# An antibody Fv against a DUF3768 domain-containing protein

A tryptophan, set beside a glutamate in a loop, was the most distinctive residue of the site on this target, a DUF3768 domain-containing protein from Alphaproteobacteria. The binder was an antibody Fv with a heavy chain (HC) and a light chain (LC). All structures and effects on binding described here came from computational prediction, and none was measured in a laboratory.

Target sequence: MTDQTIRIAQLNDLCRAGRDPTARIVITSTCLAALADGADRLAEIAAQAEVLAAVRHYSFRPEDGAERSRGEFTIRRQQVRFVIDYYDASLEWGSENPADPSVTTRVLTIMLPQDD

Starting Fv: VH: QVQLVESGGGVVQPGRSLRLSCAASGFRFVIHALHWVRQAPGKGLEWVAVIEGVTLKTYSVDSVKGRFTISRDNSKNTLFLQMNSLRAEDTAVYYCAKAIGVLISTGGMDVWGQGTTVTVSS VL: QSVLTQPPSVSAAPGQKVTISCSGSSSNIGSHGVSWYQQLPGTAPKLLIYDNSKRPSGIPDRFSGSKSGTSTTLGITGLQTGDEADYYCGTAEGSNSIWVFGGGTKLTVL

Predicted starting complex, target first:
């Protein structure tokens, strides 16, 4: 594992823990609807809080990869996937260096496996 | 190597329907907005519709509202345009295009397909 | 839904400079970033300029863009015969994700 890979994994851990203020964290509408099971606003707020906590506490497996940039788990009987992608500050192009947070904006997408 | 490939065009009579498809590859489909843009023979570009990835919100030009529906299937990396009640003025080359930025649909269109031709003729 | 106004045609000799104007309103060009597209004969449009003046990778710096108020301009220097094409401005309209294009400008290199 390279020093660059270790740095990327550390930055990804900060992102999923909610400790990266520049990151963009999104949940697909299909994922939220599946978790909320009833589609009212209070159920959506509760489902959102629960899935964010599950991503924050995710235990990585070897098949998830060394960058710690993706994972998959089950919550409320629904399989959920998350992925961290690396973009430039404008969210227009890929990051020149994902190990450098000054040139990288992370996008954490929480979704159903079929959304990916 | 971002790529978009349209299909589903053809010759149909007025009042009939067609469904266009746009197969996408080379980017994370779910976080990008996608557009349909058309060009009538000898004319300029006309924006038709957009669909956002995460929210699935859609917008369309007034002339197609109630007749055209934009949709996407993220599991297949495919964008669709369902065109109902076709009229002669819908005759055009139809392009799909990817929005530049992730999570937004207002930043311009950086990758275009080669287009598929729809001809509405009696 | 609003109309962006471009001249229908412009022409210049190889090696010269041209500008192509695009006029709109406060609800489109005045509120949103403008992009410019090149369409070579028989091909799909290609992005030249976005966010008023930025060039994507692979677009040479002889293509430039600017915006003032509700008007925008594409500049092309060092004209080549391969630059003969239709050129479109485009931008978002209003507060929604509705999009508009200009009517297009045909560039002839004489």

Residues are numbered sequentially along each chain, not by an antibody scheme. Binder residues carry HC or LC, and all others belong to the target.

## The starting interface

In CDR-H1, HC Arg28 formed salt bridges with Asp85 and Asp116, HC Val30 lay against Asp115, and HC Ile31 rested on Tyr87 and Thr109. HC Val54 in CDR-H2 met Val26 and Ser29, while framework residues HC Asn74 and HC Ser75 reached Asp115 and Gln114, respectively. CDR-H3 covered Arg24, Val26, Tyr87 and the loop from Leu91 to Trp93. The light chain also approached this loop, at Glu92 and Trp93.

## The heavy-chain loops

The first variant, HC V54L + HC V102A, was predicted to diminish binding sharply relative to the starting design. HC Val54 had touched Val26 and hydrogen-bonded through its backbone to Ser29. HC Val102, in CDR-H3, had contacted Tyr87 and Leu91 and shared a backbone hydrogen bond with the latter. The variant could not be placed reliably on the target, so its contacts were unknown. Leucine may have crowded one site, or alanine underfilled the other. The starting design remained the running best.

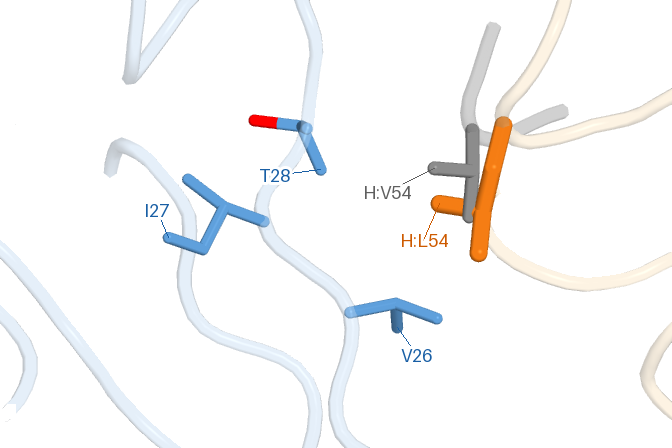
HC V54L is shown near Val26, Ile27 and Thr28, with the old side chain gray, the new one orange and target residues blue. These views use one predicted model apiece and draw its polar contacts as dashes; some don't hold up in repeat predictions, and the text doesn't count them.

HC I104T + HC D110P, both in CDR-H3, was predicted to boost binding and became the running best. Neither residue at HC position 104 made a lasting target contact, and HC Pro110 lay against Trp93 as the aspartate had. The contacts therefore did not explain the gain. A proline ring is generally a good nonpolar neighbour for tryptophan, but neither edit could be credited alone.

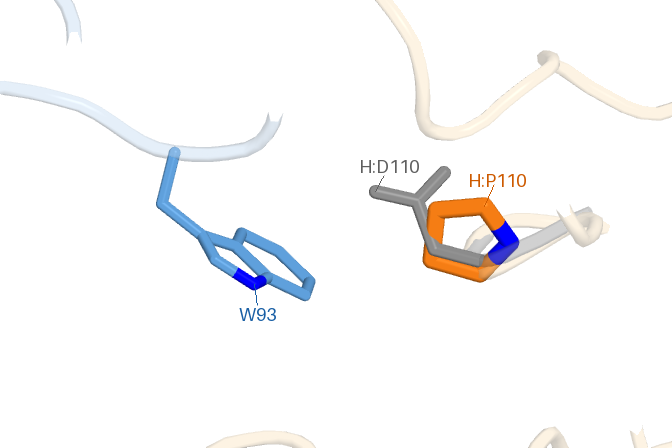
HC D110P is shown beside target Trp93.

In CDR-H1, HC R28I + HC V30D was predicted to diminish binding greatly, and was set aside. No dependable arrangement of the complex emerged. Isoleucine could not have reproduced the salt bridges from HC Arg28 to Asp85 and Asp116, and the new aspartate replaced a valine that had touched Asp115. Removing a positive charge and adding a negative one plausibly made the loop a poor match for this acidic surface.

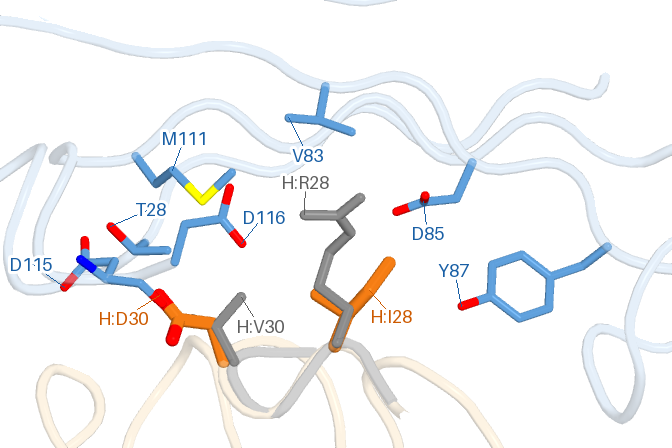
HC R28I + HC V30D is laid onto the earlier design's pose, near target Val83, Asp85, Asp115 and Asp116.

The single edit HC G107K was predicted to boost binding. The CDR-H3 glycine had made no persistent contact, whereas the lysine lay along Glu92, formed a salt bridge with it and hydrogen-bonded to the backbone of Ser90. Glu92 also gained a backbone hydrogen bond with HC Gly101 and a hydrogen bond with LC Tyr50. A long, positive side chain apparently complemented the glutamate and helped organize its surroundings. The edit was carried forward.

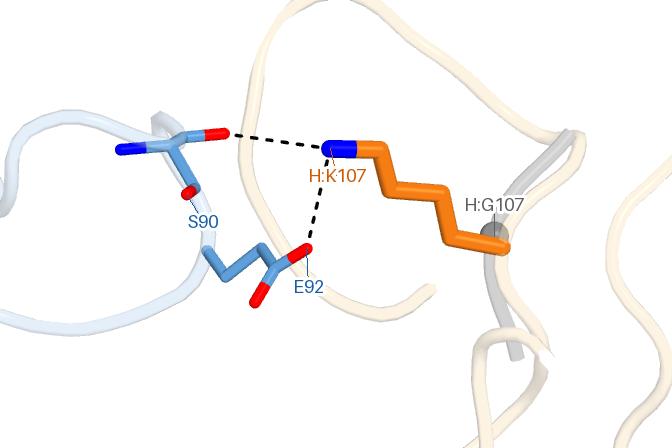
HC G107K is shown with target Ser90 and Glu92.

## CDR-H1 and CDR-H2

Together, HC R28K + HC L56W were predicted to diminish binding steeply. The lysine kept the salt bridges to Asp85 and Asp116 but lost arginine's contact with Val83. In CDR-H2, HC Leu56 had only grazed Ser29 and Thr30, while the tryptophan pressed against these and Thr28. HC Ser75 also lost its packing against Gln114. Either charge alone was insufficient at HC position 28, or the bulky tryptophan disturbed the fit, or both. Neither edit was kept.

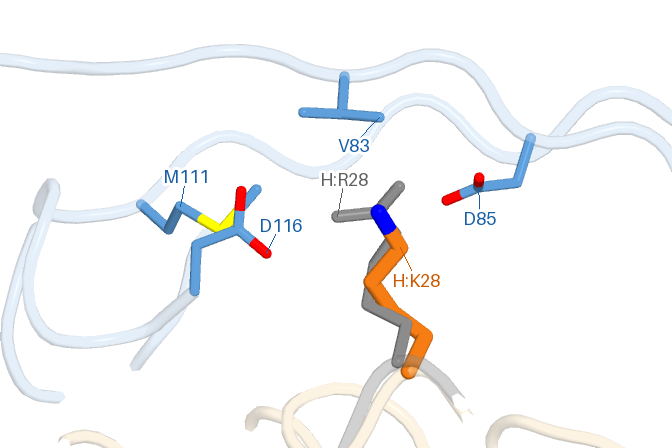
HC R28K is shown among target Val83, Asp85, Met111 and Asp116.

HC R28H + HC T55S was predicted to diminish binding, leaving the running best unchanged. Histidine still contacted Val83 and Asp85, but hydrogen bonds replaced the salt bridges to Asp85 and Asp116. HC Ser55 brushed Ser29 just as the threonine had, and HC His32 gained contact with Tyr87. Because histidine is mostly uncharged at neutral pH, weaker charge pairing was the likelier cause, although the edits were not separated.

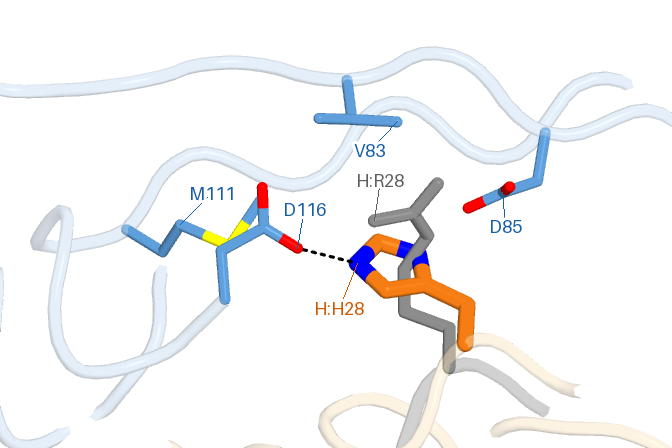
HC R28H is shown with target Val83, Asp85, Met111 and Asp116.

## The target loop at Glu92 and Trp93

A variant spanning both chains, HC G101R + LC Y50W, was predicted to diminish binding severely. HC Gly101 had shared a backbone hydrogen bond with Glu92. The arginine instead bonded to the Ser90 backbone and contacted Leu91 and Glu92, bringing its charge close to Arg24. HC Lys107 lost its interactions with Ser90 and Glu92, as though displaced. In the framework, LC Tyr50 had contacted and hydrogen-bonded to both Glu92 and Trp93, but the tryptophan kept only packing against Glu92. Either edit could have been responsible, and both were dropped.

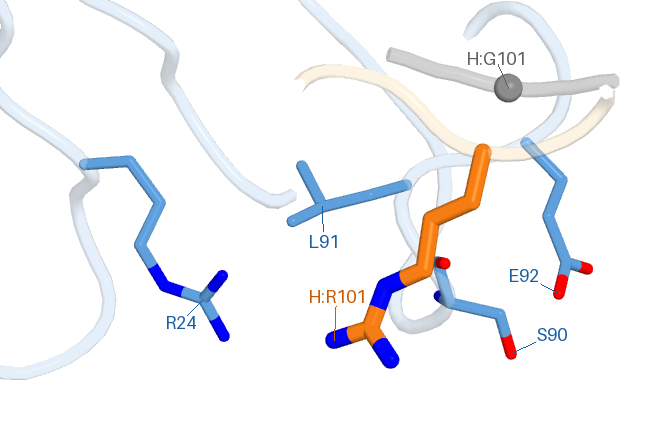
HC G101R is shown near target Arg24, Ser90, Leu91 and Glu92.

On its own, LC Y50D was predicted to diminish binding. The aspartate gave up tyrosine's interactions with Glu92 and Trp93 and placed a negative charge near Glu92, which already faced LC Asp51. The HC Gly101 backbone bond disappeared, as did the packing of HC Lys107 against Glu92 and of LC Pro56 against Trp93. Both repulsion and loss of the ring may have contributed. The running best kept its tyrosine.

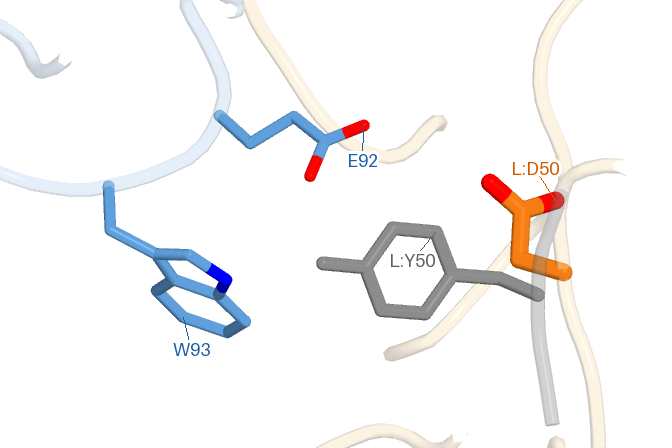
LC Y50D is shown beside target Glu92 and Trp93.

The neutral counterpart, LC Y50N, was also predicted to diminish binding and was not retained. Asparagine scarcely reached Glu92 and did not engage Trp93. Glu92 lost its backbone bond with HC Gly101, its packing with HC Lys107 and its salt bridge with LC Lys54. Since an uncharged residue also fared poorly, repulsion was probably not the whole explanation for the aspartate result. Tyrosine's reach, ring and hydroxyl appeared to support the neighbouring contacts.

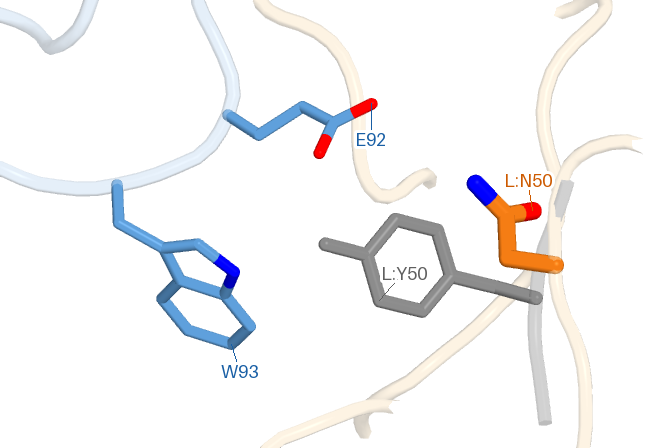
LC Y50N is shown beside target Glu92 and Trp93.

## The target strand at Asp85 and Tyr87

HC R28T was predicted to diminish binding by a large margin. Threonine hydrogen-bonded to Asp85 but lacked arginine's salt bridges and its packing against Val83 and Asp85. Farther away, HC Lys107 lost its bond to Ser90. This variant isolated HC position 28 and suggested that a short polar side chain could not replace a long, charged one. Arginine stayed in the running best.

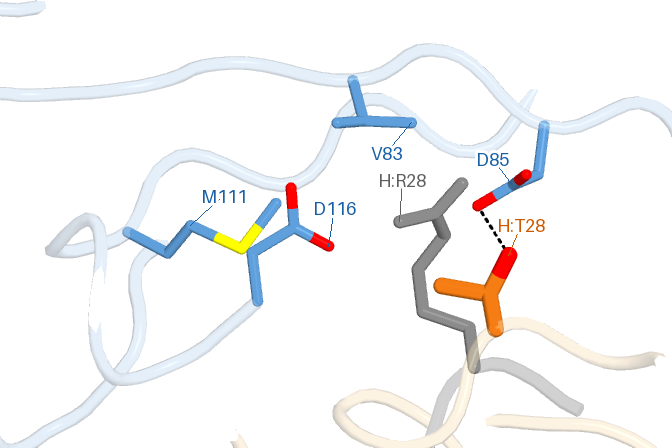
HC R28T is shown among target Val83, Asp85, Met111 and Asp116.

Nearby in CDR-H1, HC I31Y was predicted to diminish binding strongly. Tyrosine preserved isoleucine's contacts with Tyr87 and Thr109, added packing against Asp85, and hydrogen-bonded to Asp85 and Thr109. HC Thr55 gained a backbone hydrogen bond to Ser29. Across the interface, however, LC Tyr50 no longer packed against Glu92, nor LC Pro56 against Trp93. The larger ring may have shifted the Fv, gaining local contacts at the light chain's expense. The edit was discarded.

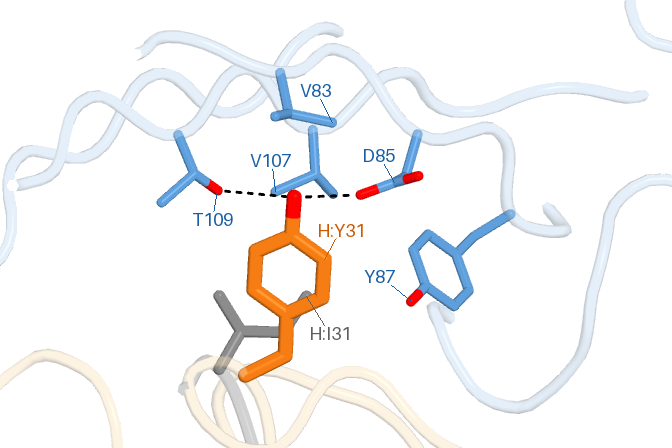
HC I31Y is shown with target Val83, Asp85, Tyr87, Val107 and Thr109.

The pair HC R28V + HC P110Y was predicted to diminish binding and was not carried forward. Valine made only marginal contact with Asp85 and Tyr87, with no salt bridges. HC Tyr110 lay against Trp93 as proline had, and the HC Gly101 bond to Glu92 was lost. Removal of arginine again offered a likely explanation, although the contacts did not show why the penalty was smaller than with threonine.

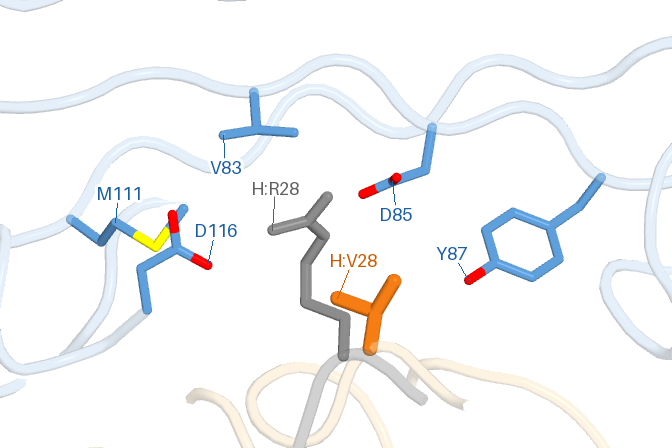
HC R28V is shown near target Val83, Asp85, Tyr87 and Asp116.

## CDR-H3 and the end of CDR-H1

HC K107Y was predicted to diminish binding. Tyrosine only skimmed Glu92, replacing neither lysine's salt bridge nor its hydrogen bond to the Ser90 backbone. Taken with the earlier glycine comparison, this suggested that the position benefited from a flexible, positive side chain more than from bulk. Lysine was retained.

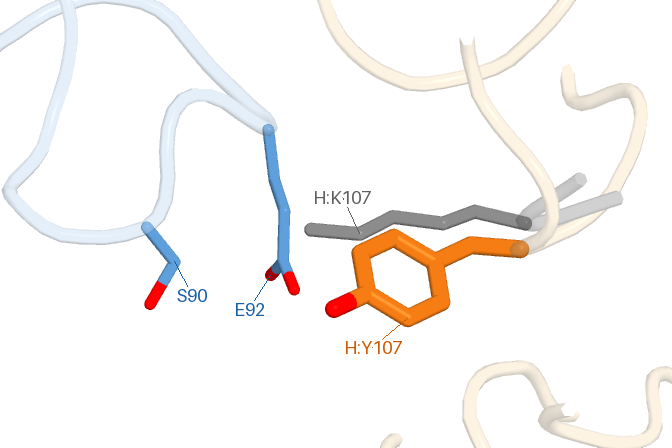
HC K107Y is shown with target Ser90 and Glu92.

Elsewhere in CDR-H3, HC V102P was predicted to boost binding, giving a new running best. Proline kept valine's contacts with Tyr87 and Leu91. The backbone hydrogen bond with Leu91 was lost, consistent with proline's lack of an amide hydrogen. Meanwhile, HC His32 came to rest against Tyr87 and HC Leu103 reached Val107. The ring may have held the loop in a shape that fitted well enough to outweigh the missing bond.

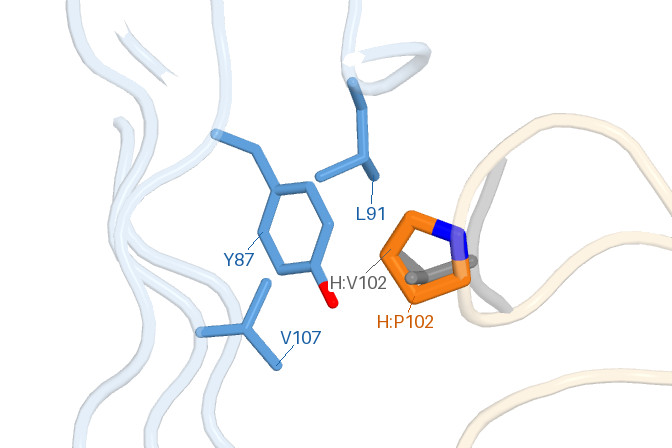
HC V102P is shown among target Tyr87, Leu91 and Val107.

HC T104I + HC P110D, which restored the starting residues at these positions, was predicted to leave binding about the same. HC position 104 still had no lasting target contact, and aspartate touched Trp93 as proline had. HC His32 lost its packing and hydrogen bond with Tyr87, and HC Gly101 its bond with Glu92, without evident cost. The earlier benefit of threonine and proline thus seemed to depend on the rest of CDR-H3, which had since changed. Both stayed in the running best.

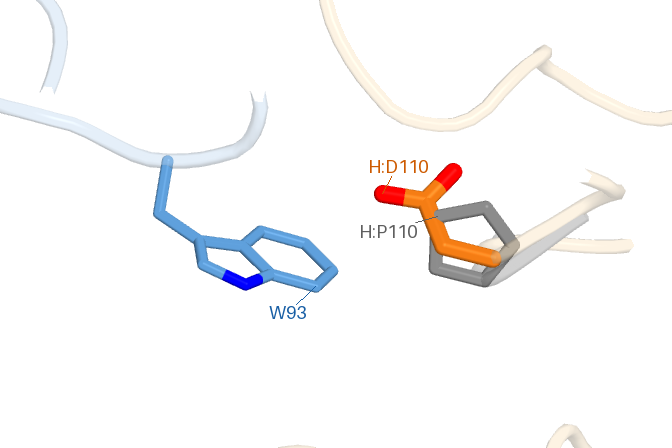
HC P110D is shown beside target Trp93.

With HC L34M, predicted binding was essentially unchanged. Neither leucine nor methionine at this CDR-H1 position engaged the target consistently, and the only loss was the hydrogen bond from HC His32 to Tyr87. An exchange of similar nonpolar side chains appeared to be tolerated here, and the running best kept leucine.

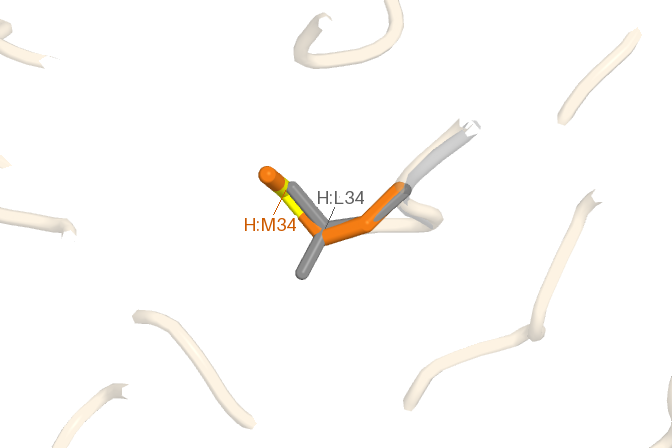
HC L34M is shown with no target residue close enough to be drawn.

## The whole interface

The best design overall carried HC V102P + HC I104T + HC G107K + HC D110P. Together these edits were predicted to boost binding greatly over the starting design, and the interface was modelled with confidence.

Final Fv: VH: QVQLVESGGGVVQPGRSLRLSCAASGFRFVIHALHWVRQAPGKGLEWVAVIEGVTLKTYSVDSVKGRFTISRDNSKNTLFLQMNSLRAEDTAVYYCAKAIGPLTSTKGMPVWGQGTTVTVSS VL: QSVLTQPPSVSAAPGQKVTISCSGSSSNIGSHGVSWYQQLPGTAPKLLIYDNSKRPSGIPDRFSGSKSGTSTTLGITGLQTGDEADYYCGTAEGSNSIWVFGGGTKLTVL

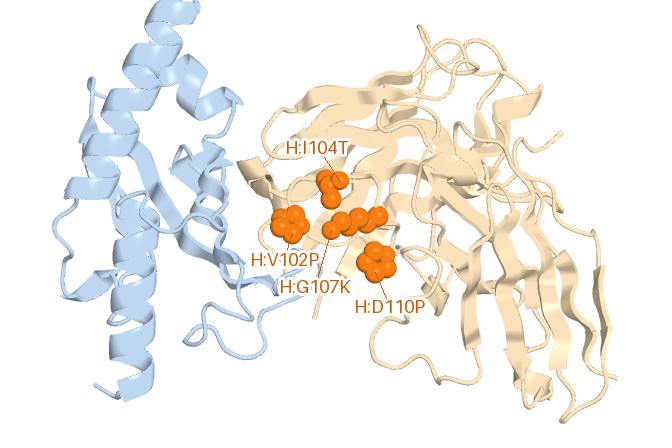
The whole final complex is shown with the target pale blue, the binder pale orange and the side chains that differ from the start as orange spheres.

## What the target wants from a binder

The predictions favored a long, positive side chain at each of the site's acidic regions: HC Arg28 against Asp85 and Asp116, and HC Lys107 against Glu92 and the Ser90 backbone. They also favored tyrosine at LC position 50, where it combined packing and hydrogen bonding with Glu92 and Trp93. Around Tyr87, compact nonpolar residues fared best, with isoleucine preferred to tyrosine at HC position 31 and proline to valine at HC position 102. HC positions 34, 104 and 110 tolerated the alternatives tried in the final background.

The predictions disfavored every variant that replaced HC Arg28 or LC Tyr50, as well as tyrosine in place of HC Lys107. An acid at HC position 30, larger residues at HC positions 54 and 56, arginine at HC position 101 and alanine at HC position 102 also warranted caution, although each was tried only alongside another edit. Added local contacts did not ensure better predicted binding, particularly when contacts elsewhere, such as those at Glu92 and Trp93, were lost in exchange.